Mutating a minibinder against Halanaerobium acylphosphatase

The starting design was a helical minibinder of 69 residues, with its first and third helices set against an acylphosphatase from Halanaerobium. All structures and outcomes here were computed, not measured in an assay.

Target sequence: MTVKKVQKQIFISGRVQGVGFRAFCQKQASALKIKGWVKNLKDSRVEAVIEGKETNIRQMIKKLKKGPSFARVDNLKIIDRDLTGFNNFEIKY

Starting binder: DEEEERRGAEEMAEILEEMDDPLARFVARVLRRARRPGRARRFLRRYDNDADPENAEEILEEGRRILRQ

This is the structural model for those sequences.
């Protein structure tokens, strides 16, 4: 059986910088075998591009809606993207 | 709430110590050892906002100061 892979670009708003959000993302991505990257934006949002099995991407999005305990996630903007074929999950600075 | 802040610091320490990054592991140690949870949260904010190769020494010095208390 072929498992569908998808890529999402996600913009995360709230109290999401200065709370370890990117490290949280890397840990969740590792557990869910998700590839891509995450970075802080200058407008105070967090941007993530996540690629993996559709079911695992749905689980990742649920995790992002909660974030680490010091975060307050107010909104996720989610954009469907074509696959890239990422080989790892990277924190960008 | 001090208990919630301690729990959050421990959660983040567990995340950071698993990273393949000596600075992240050092920060995890500081988060676990800070006497006051507010100090731990401010240190995490400093690390998470300022973690850049150019700023590593400032983060290390602040962490060492916290560990000395």
């Amino acid at each position: 059986m072929t498992v569908k892979k998808v890529q999402k670009q996600i913009f995360i708003s709230g109290r999401v910088q200065g709370v370890g959000f990117r490290a949280f993302c890397q840990k969740q991505a590792s557990a869910l075998k998700i590839k891509g990257w995450v970075k802080n934006l200058k407008d105070s949002r967090v941007e993530a591009v996540i690629e993996g099995k559709e079911t695992n991407i749905r689980q990742m999005i649920k995790k992002l809606k909660k974030g680490p305990s010091f975060a307050r996630v107010d909104n996720l903007k989610i954009i469907d993207r074509d696959l890239t074929g990422f080989n790892n999950f990277e924190i960008k600075y | 709430d001090e208990e919630e802040e301690r729990r959050g610091a421990e959660e983040m320490a567990e995340i950071l110590e698993e990273m393949d990054d000596p600075l992240a592991r050092f920060v995890a140690r500081v988060l676990r050892r800070a006497r006051r949870p507010g100090r731990a949260r401010r240190f995490l904010r400093r690390y998470d906002n300022d973690a850049d190769p150019e700023n590593a020494e400032e983060i290390l010095e602040e962490g060492r100061r916290i560990l000395r208390q």

On the binder's first helix, E11 hydrogen-bonded to target S69, M12 lay against target G20 and P68, and I15 met target helix residues A23, F24 and K27. On its third helix, R41 and L44 rested on target F70, while R45, D48 and N49 lined the target loop from G18 to G20. Each trial mutated the template, meaning the best binder so far, and was compared with it.

Trial 1 introduced G8->I + M12->F + R45->W. G8 had grazed target S69 and F70, M12 had rested on target G20 and P68, and R45 on target G18. These mutations were expected to lower affinity sharply, and the template was kept. No reliable bound arrangement emerged. All three added bulk close to the target's loops, so crowding was a plausible cause.

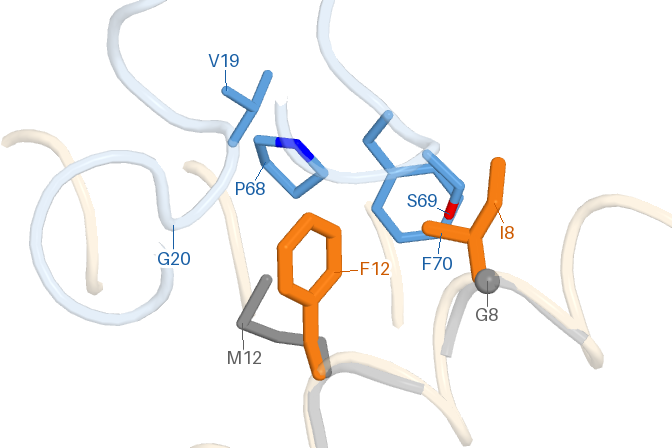
M12->F and G8->I overlaid on the template's pose near target G20, P68, S69 and F70, with old side chains gray, new ones orange and target residues blue. In every panel, a dashed line is a polar contact in that particular model; some don't hold up in repeat predictions, and the text doesn't count them.

Trial 2 made L44->Y + D48->Q + N49->H in the third helix. L44 had contacted target V19 and F70, and N49 had hydrogen-bonded to the backbone of target G18. D48 had bonded to the target backbone at G18, V19 and G20 and formed a salt bridge with target R22. Had these been adopted, the target would have been held far more weakly, by prediction. The variant could not be placed with confidence. A carboxylate suits a loop that presents several backbone NH groups, and neutral glutamine was probably a poor substitute.

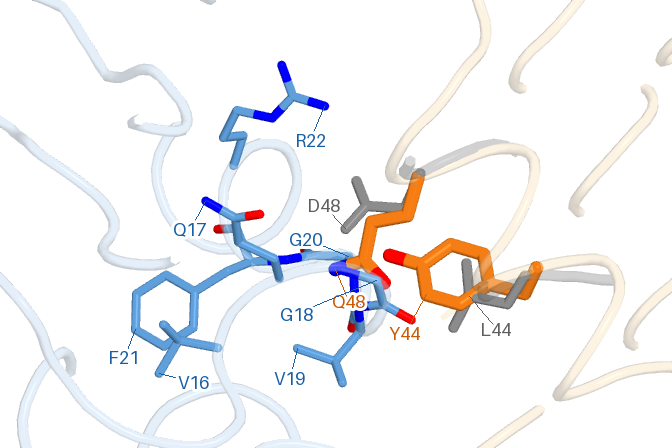
D48->Q and L44->Y overlaid on the template's pose beside target V16 through R22.

Trial 3 combined E5->K + A9->Y + D48->E. E5 and A9, in the first helix, had only skimmed target F70, while D48 had bound the target's G18 loop and R22. This form was predicted to grip the target much less tightly and was dropped. Its binding position was uncertain. Glutamate kept the charge, but its extra carbon may have pushed the carboxylate out of register with the loop. The other two mutations could also have contributed.

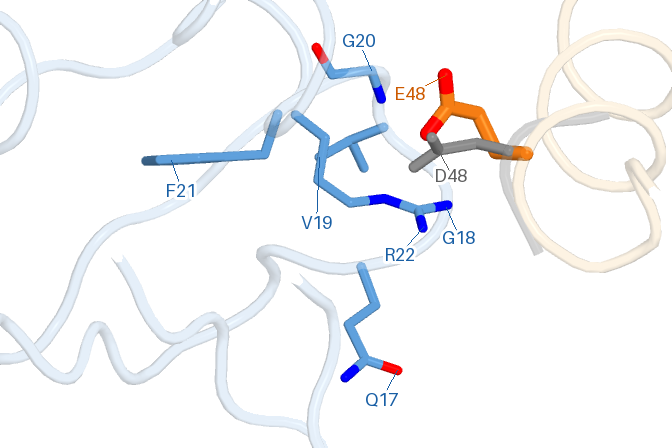
D48->E beside target Q17 through R22.

Trial 4 tested L44->A + R45->Q. These third-helix neighbors had lain against the target, L44 on V19 and F70 and R45 on G18. Engineered into the template, the pair greatly loosened predicted binding and was set aside. No dependable complex was found. Alanine probably left the two hydrophobic target side chains poorly covered, though the loss of arginine could not be judged separately.

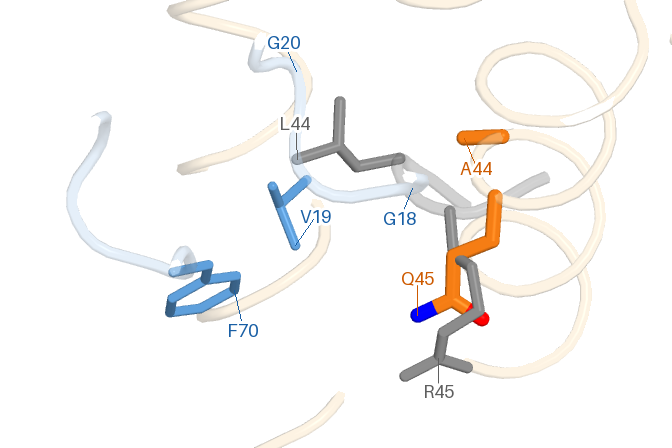
L44->A and R45->Q near target G18, V19, G20 and F70.

Trial 5 made E14->L + M19->V + R45->N. E14 had brushed target K27, the loop residue M19 had just reached target A23, Q26 and I91, and R45 had rested on target G18. The set was expected to reduce affinity greatly and was not kept. The binder had no convincing placement. The light contacts of E14 and M19 explained little, but asparagine is short and a weak helix former, so it may have served position 45 badly.

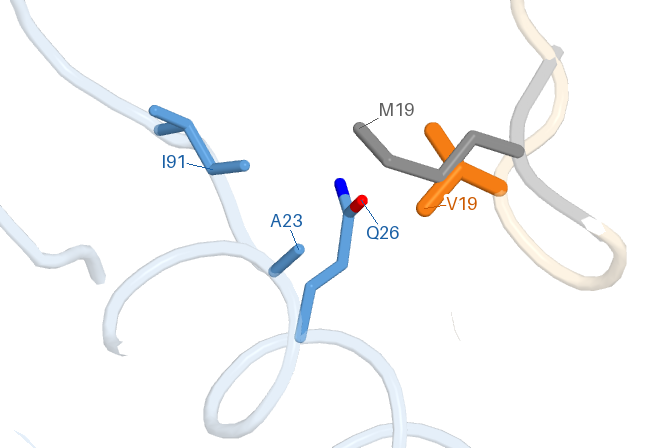
M19->V near target A23, Q26 and I91.

Trial 6 introduced I15->R + R41->K. I15 had nestled against target A23, F24 and K27, and R41 had lain on target F70, near the like charge of target R15. With this pair, the computed hold on the target was far weaker, so the template stayed. No trustworthy pose resulted. Arginine at binder position 15 would bring a positive charge onto a largely nonpolar patch beside a lysine, a likely mismatch.

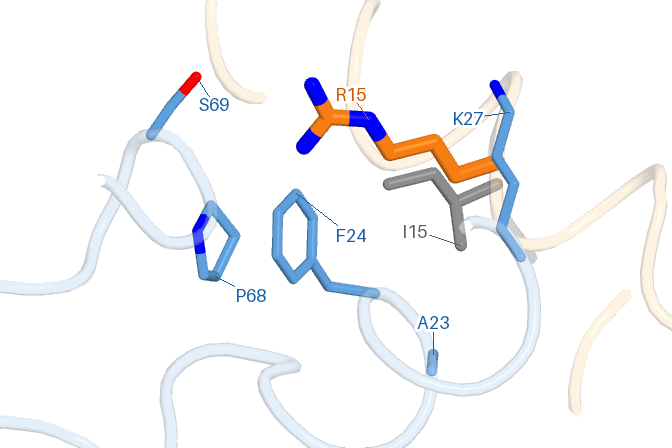
Binder I15->R near target A23, F24, K27, P68 and S69.

Trial 7 paired E18->S + N49->L. Binder E18, in the first helix, had grazed target K27, and N49, in the third, had hydrogen-bonded to the backbone of target G18. This form was predicted to grip the target more tightly and became the template. Binder S18 still only brushed K27, whereas L49 gave up the hydrogen bond and settled against target Q17 and G18. Glycine leaves the backbone open to close nonpolar contact, and leucine also favors a helix. It was therefore the likelier contributor, though it was not tested alone.

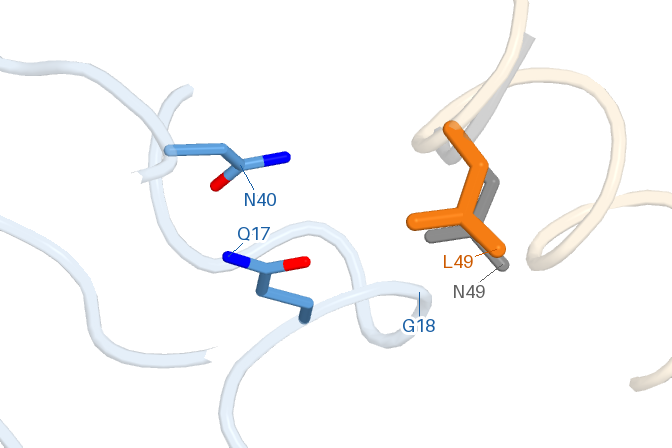
N49->L beside target Q17, G18 and N40.

Trial 8 made E11->G + L44->M. E11 had leaned on target S69 and hydrogen-bonded to it, and L44 had covered target V19 and F70. Built into the template, the pair markedly loosened modelled binding and was discarded. M44 kept both contacts, but G11 made no lasting contact, and binder D48 lost its salt bridge with target R22. Glycine removed a polar anchor and may have made the first helix more flexible. The broken salt bridge suggested a shift elsewhere in the interface too.

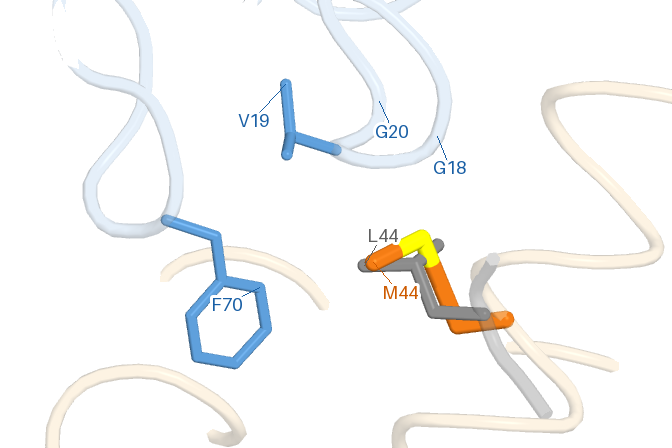
L44->M near target G18, V19, G20 and F70.

Trial 9 combined G8->F + D48->E + L49->D. G8 had skimmed target S69 and F70, D48 had bound the target's G18 loop and R22, and L49 had lain on target Q17 and G18. The mutations were expected to cut affinity steeply, leaving the template unchanged. The bound geometry was unresolved. Possible causes were a large ring where there had been no side chain, a lengthened acid at 48, and a charge replacing leucine's nonpolar surface.

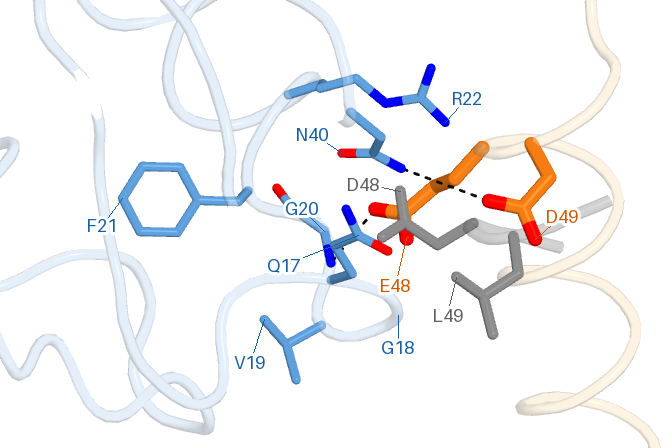
D48->E and L49->D beside target Q17 through R22 and N40.

Trial 10 introduced R7->E + D50->N + A51->S. R7 in the first helix and D50 in the loop after the third had made no persistent target contact, and A51 had just reached target Y93. With these mutations, the target was predicted to be held more tightly, and they were carried forward. E7 and N50 remained out of steady contact, while S51 rested against Y93. A small polar residue may suit an exposed loop beside a tyrosine, although indirect effects of the two charge changes were also possible.

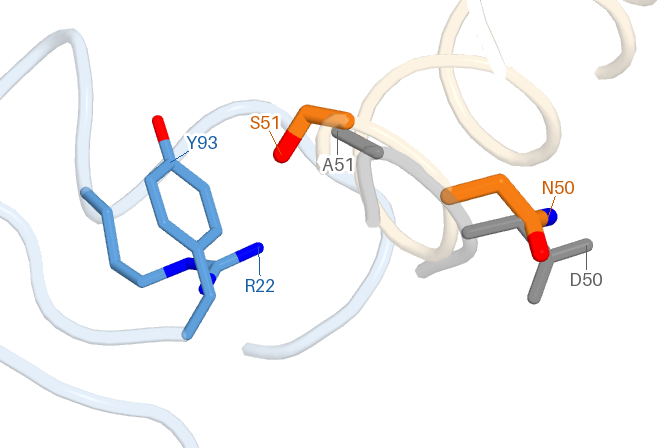
A51->S and D50->N near target R22 and Y93.

Trial 11 tested E11->K + R41->N + L49->F. E11 had hydrogen-bonded to target S69, including its backbone, R41 had lain on target F70 near target R15, and L49 had contacted target Q17 and G18. This form had a far weaker predicted grip and was dropped. No credible complex emerged. Lysine cannot accept hydrogen bonds as glutamate does, asparagine may have fallen short of F70, and phenylalanine may have been too bulky for the loop.

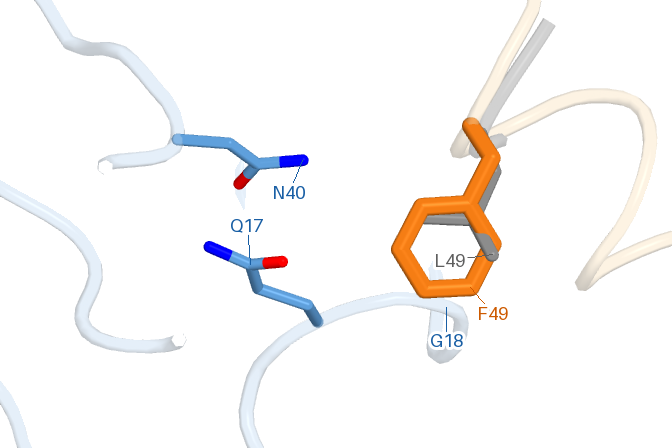
L49->F beside target Q17, G18 and N40.

Trial 12 made E5->Y + E11->M + D48->M. In this template E5 had rested on target F70, E11 had bonded to target S69, and D48 to the target's G18 loop and R22. Placed in the template, the mutations severely loosened predicted binding and were not retained. The binder's position could not be established. The methionines replaced both carboxylates that hydrogen-bonded to the target, probably leaving its backbone groups without partners.

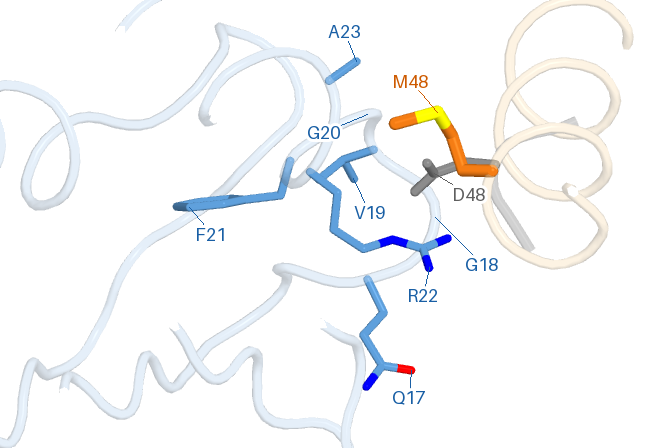
D48->M overlaid on the template's pose beside target Q17 through A23.

Trial 13 combined L16->V + L49->Q + D52->I. L16 had grazed target A23, L49 had covered target Q17 and G18, and the loop residue D52 had lain against target Y93. The set was expected to lower affinity greatly, and the template stood. No reliable pose was obtained. Glutamine made position 49 polar again, and the two beta-branched replacements may have disturbed the binder's own helix and loop.

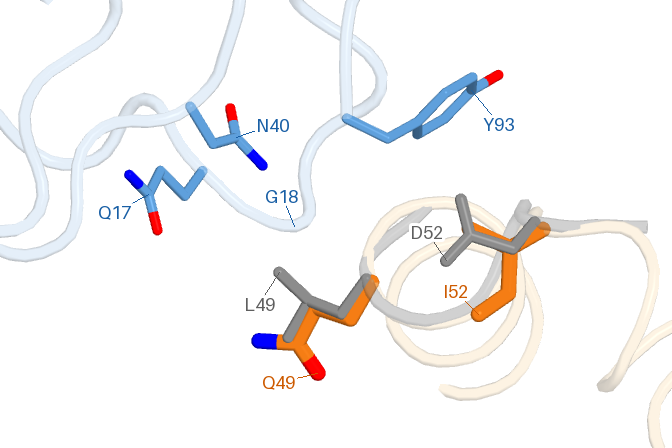
L49->Q and D52->I near target Q17, G18, N40 and Y93.

Trial 14 introduced I15->L + R41->I + L44->A. On the target, I15 had contacted A23, F24 and K27, R41 had contacted F70 close to R15, and L44 had contacted V19 and F70. Had they been adopted, the modelled hold would have been much weaker. The variant had no well-defined placement. Shortening both third-helix residues on F70 probably outweighed any relief of charge repulsion, and it obscured whether leucine was acceptable at 15.

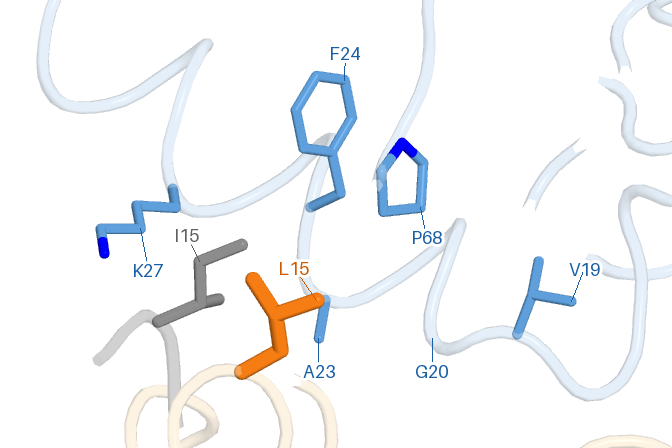
I15->L near target V19, G20, A23, F24, K27 and P68.

Trial 15 made G8->E + L49->E + S51->D. G8 had brushed target S69 and F70, L49 had lain on target Q17 and G18, and S51 on target Y93. This form was computed to grip far less tightly and was set aside. It nonetheless gained contacts: E8 pressed on S69 and F70, binder M12 reached F70, and D51 added a salt bridge with target R22 while staying on Y93. However, E49 lost Q17, and binder E11 lost its bond to the S69 backbone. Those losses, and the cost of clustering acids around binder D48, may have outweighed the gains.

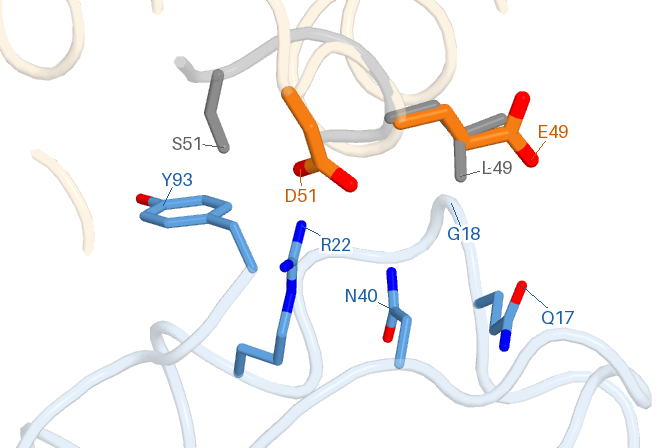
L49->E and S51->D near target Q17, G18, R22, N40 and Y93.

Trial 16 tested E5->A + L16->I + D48->E. E5 had rested on target F70, L16 had skimmed target A23, and D48 had tied the target's G18 loop and R22 to the third helix. Engineered into the template, the set strongly loosened predicted binding and was discarded. Its bound arrangement was uncertain. Glutamate at 48 had now accompanied this result with three different sets of partners, suggesting that length mattered there as well as charge.

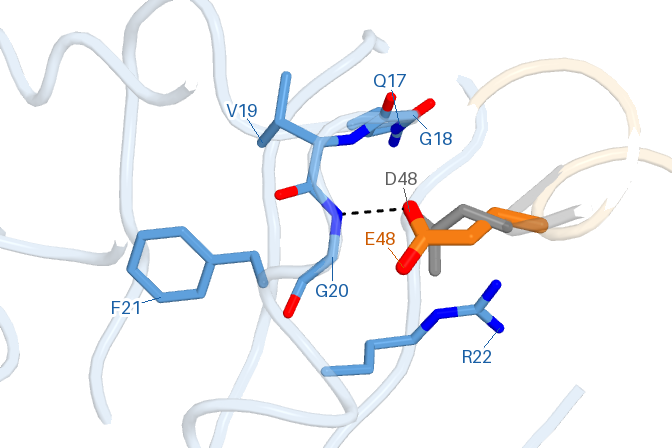
D48->E next to target Q17 through R22.

Trial 17 combined E11->I + L44->A + S51->L. E11 had hydrogen-bonded to target S69, L44 had covered target V19 and F70, and S51 had met target Y93. These mutations were expected to lower affinity sharply and were not carried forward. No convincing complex formed. Isoleucine could not supply the hydrogen bonds, and alanine again removed nonpolar cover, so leucine's own effect at 51 remained unknown.

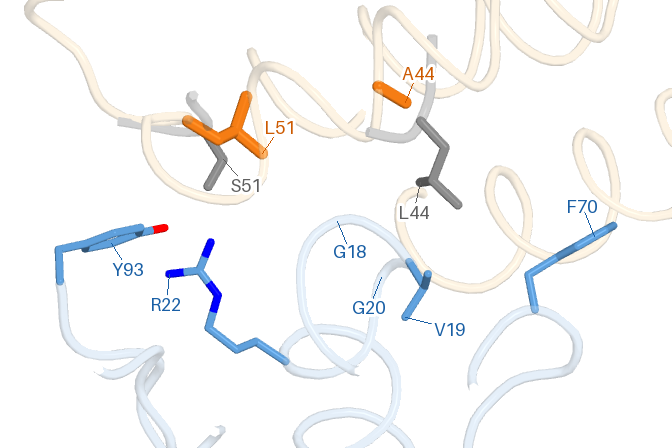
L44->A and S51->L near target G18, V19, G20, R22, F70 and Y93.

Trial 18 introduced A9->I + N55->S + E57->R. A9 had only grazed target F70, and N55 and E57, in the fourth helix, had made no steady target contact. With these adopted, the target was predicted to be held more tightly, and the variant became the template. I9 lay against F70, while S55 and R57 still made no lasting contact. Binder L44 lost touch with target V19. Fuller hydrophobic cover of the F70 ring was the simplest explanation, though the fourth-helix mutations may have helped indirectly.

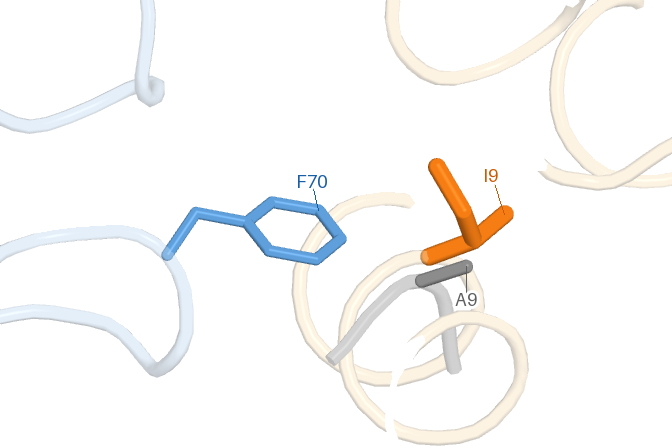
A9->I beside target F70.

Trial 19 made I9->V + E11->F + E14->W in the first helix. I9 had rested on target F70, E11 had hydrogen-bonded to target S69, and E14 had brushed target K27. This form was predicted to grip less tightly, and the template was kept. V9 still contacted F70, W14 lay on K27, and F11 traded the S69 bonds for contact with target F24 and P68. The aromatic contacts may have partly offset the lost hydrogen bonds.

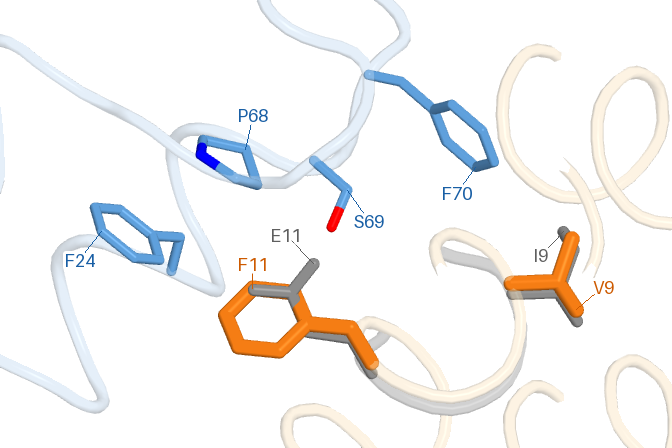
E11->F and I9->V near target F24, P68, S69 and F70.

The best design overall came from trial 18 and carried R7->E + A9->I + E18->S + N49->L + D50->N + A51->S + N55->S + E57->R. Its interface was modelled with confidence, and its predicted binding was far stronger than that of the start.

Final binder: DEEEEREGIEEMAEILESMDDPLARFVARVLRRARRPGRARRFLRRYDLNSDPESAREILEEGRRILRQ

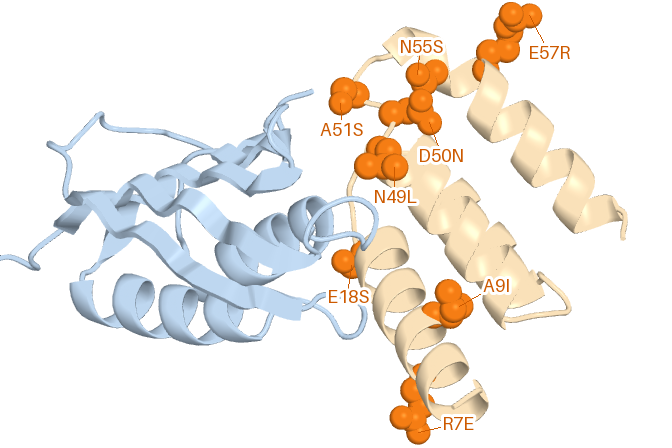
The whole final complex, with the target pale blue, the binder pale orange and side chains that differ from the start as orange spheres.

The predictions favored two acidic anchors on the binder: D48, against the target's G18 to G20 backbone and R22, and E11, against target S69. Every variant replacing either was predicted to bind more weakly, even with glutamate at 48. Around these they favored nonpolar contact, with M12 on target G20 and P68, I15 on target A23, F24 and K27, and L49 on target Q17 and G18. Target F70 was best surrounded by hydrophobic I9 and L44 and the long side chains of E5 and R41, while a small serine at binder position 51 suited target Y93.

The predictions argued against adding a side chain at binder G8, shrinking L44, replacing R45, putting a positive charge at 15, or putting a polar or aromatic residue at 49. Because mutations always came in groups, these preferences were inferences, best supported at the repeatedly varied positions 11, 44, 48 and 49. Overall, the predictions favored keeping the hydrogen-bonding anchors intact and adding moderately sized nonpolar side chains beside them.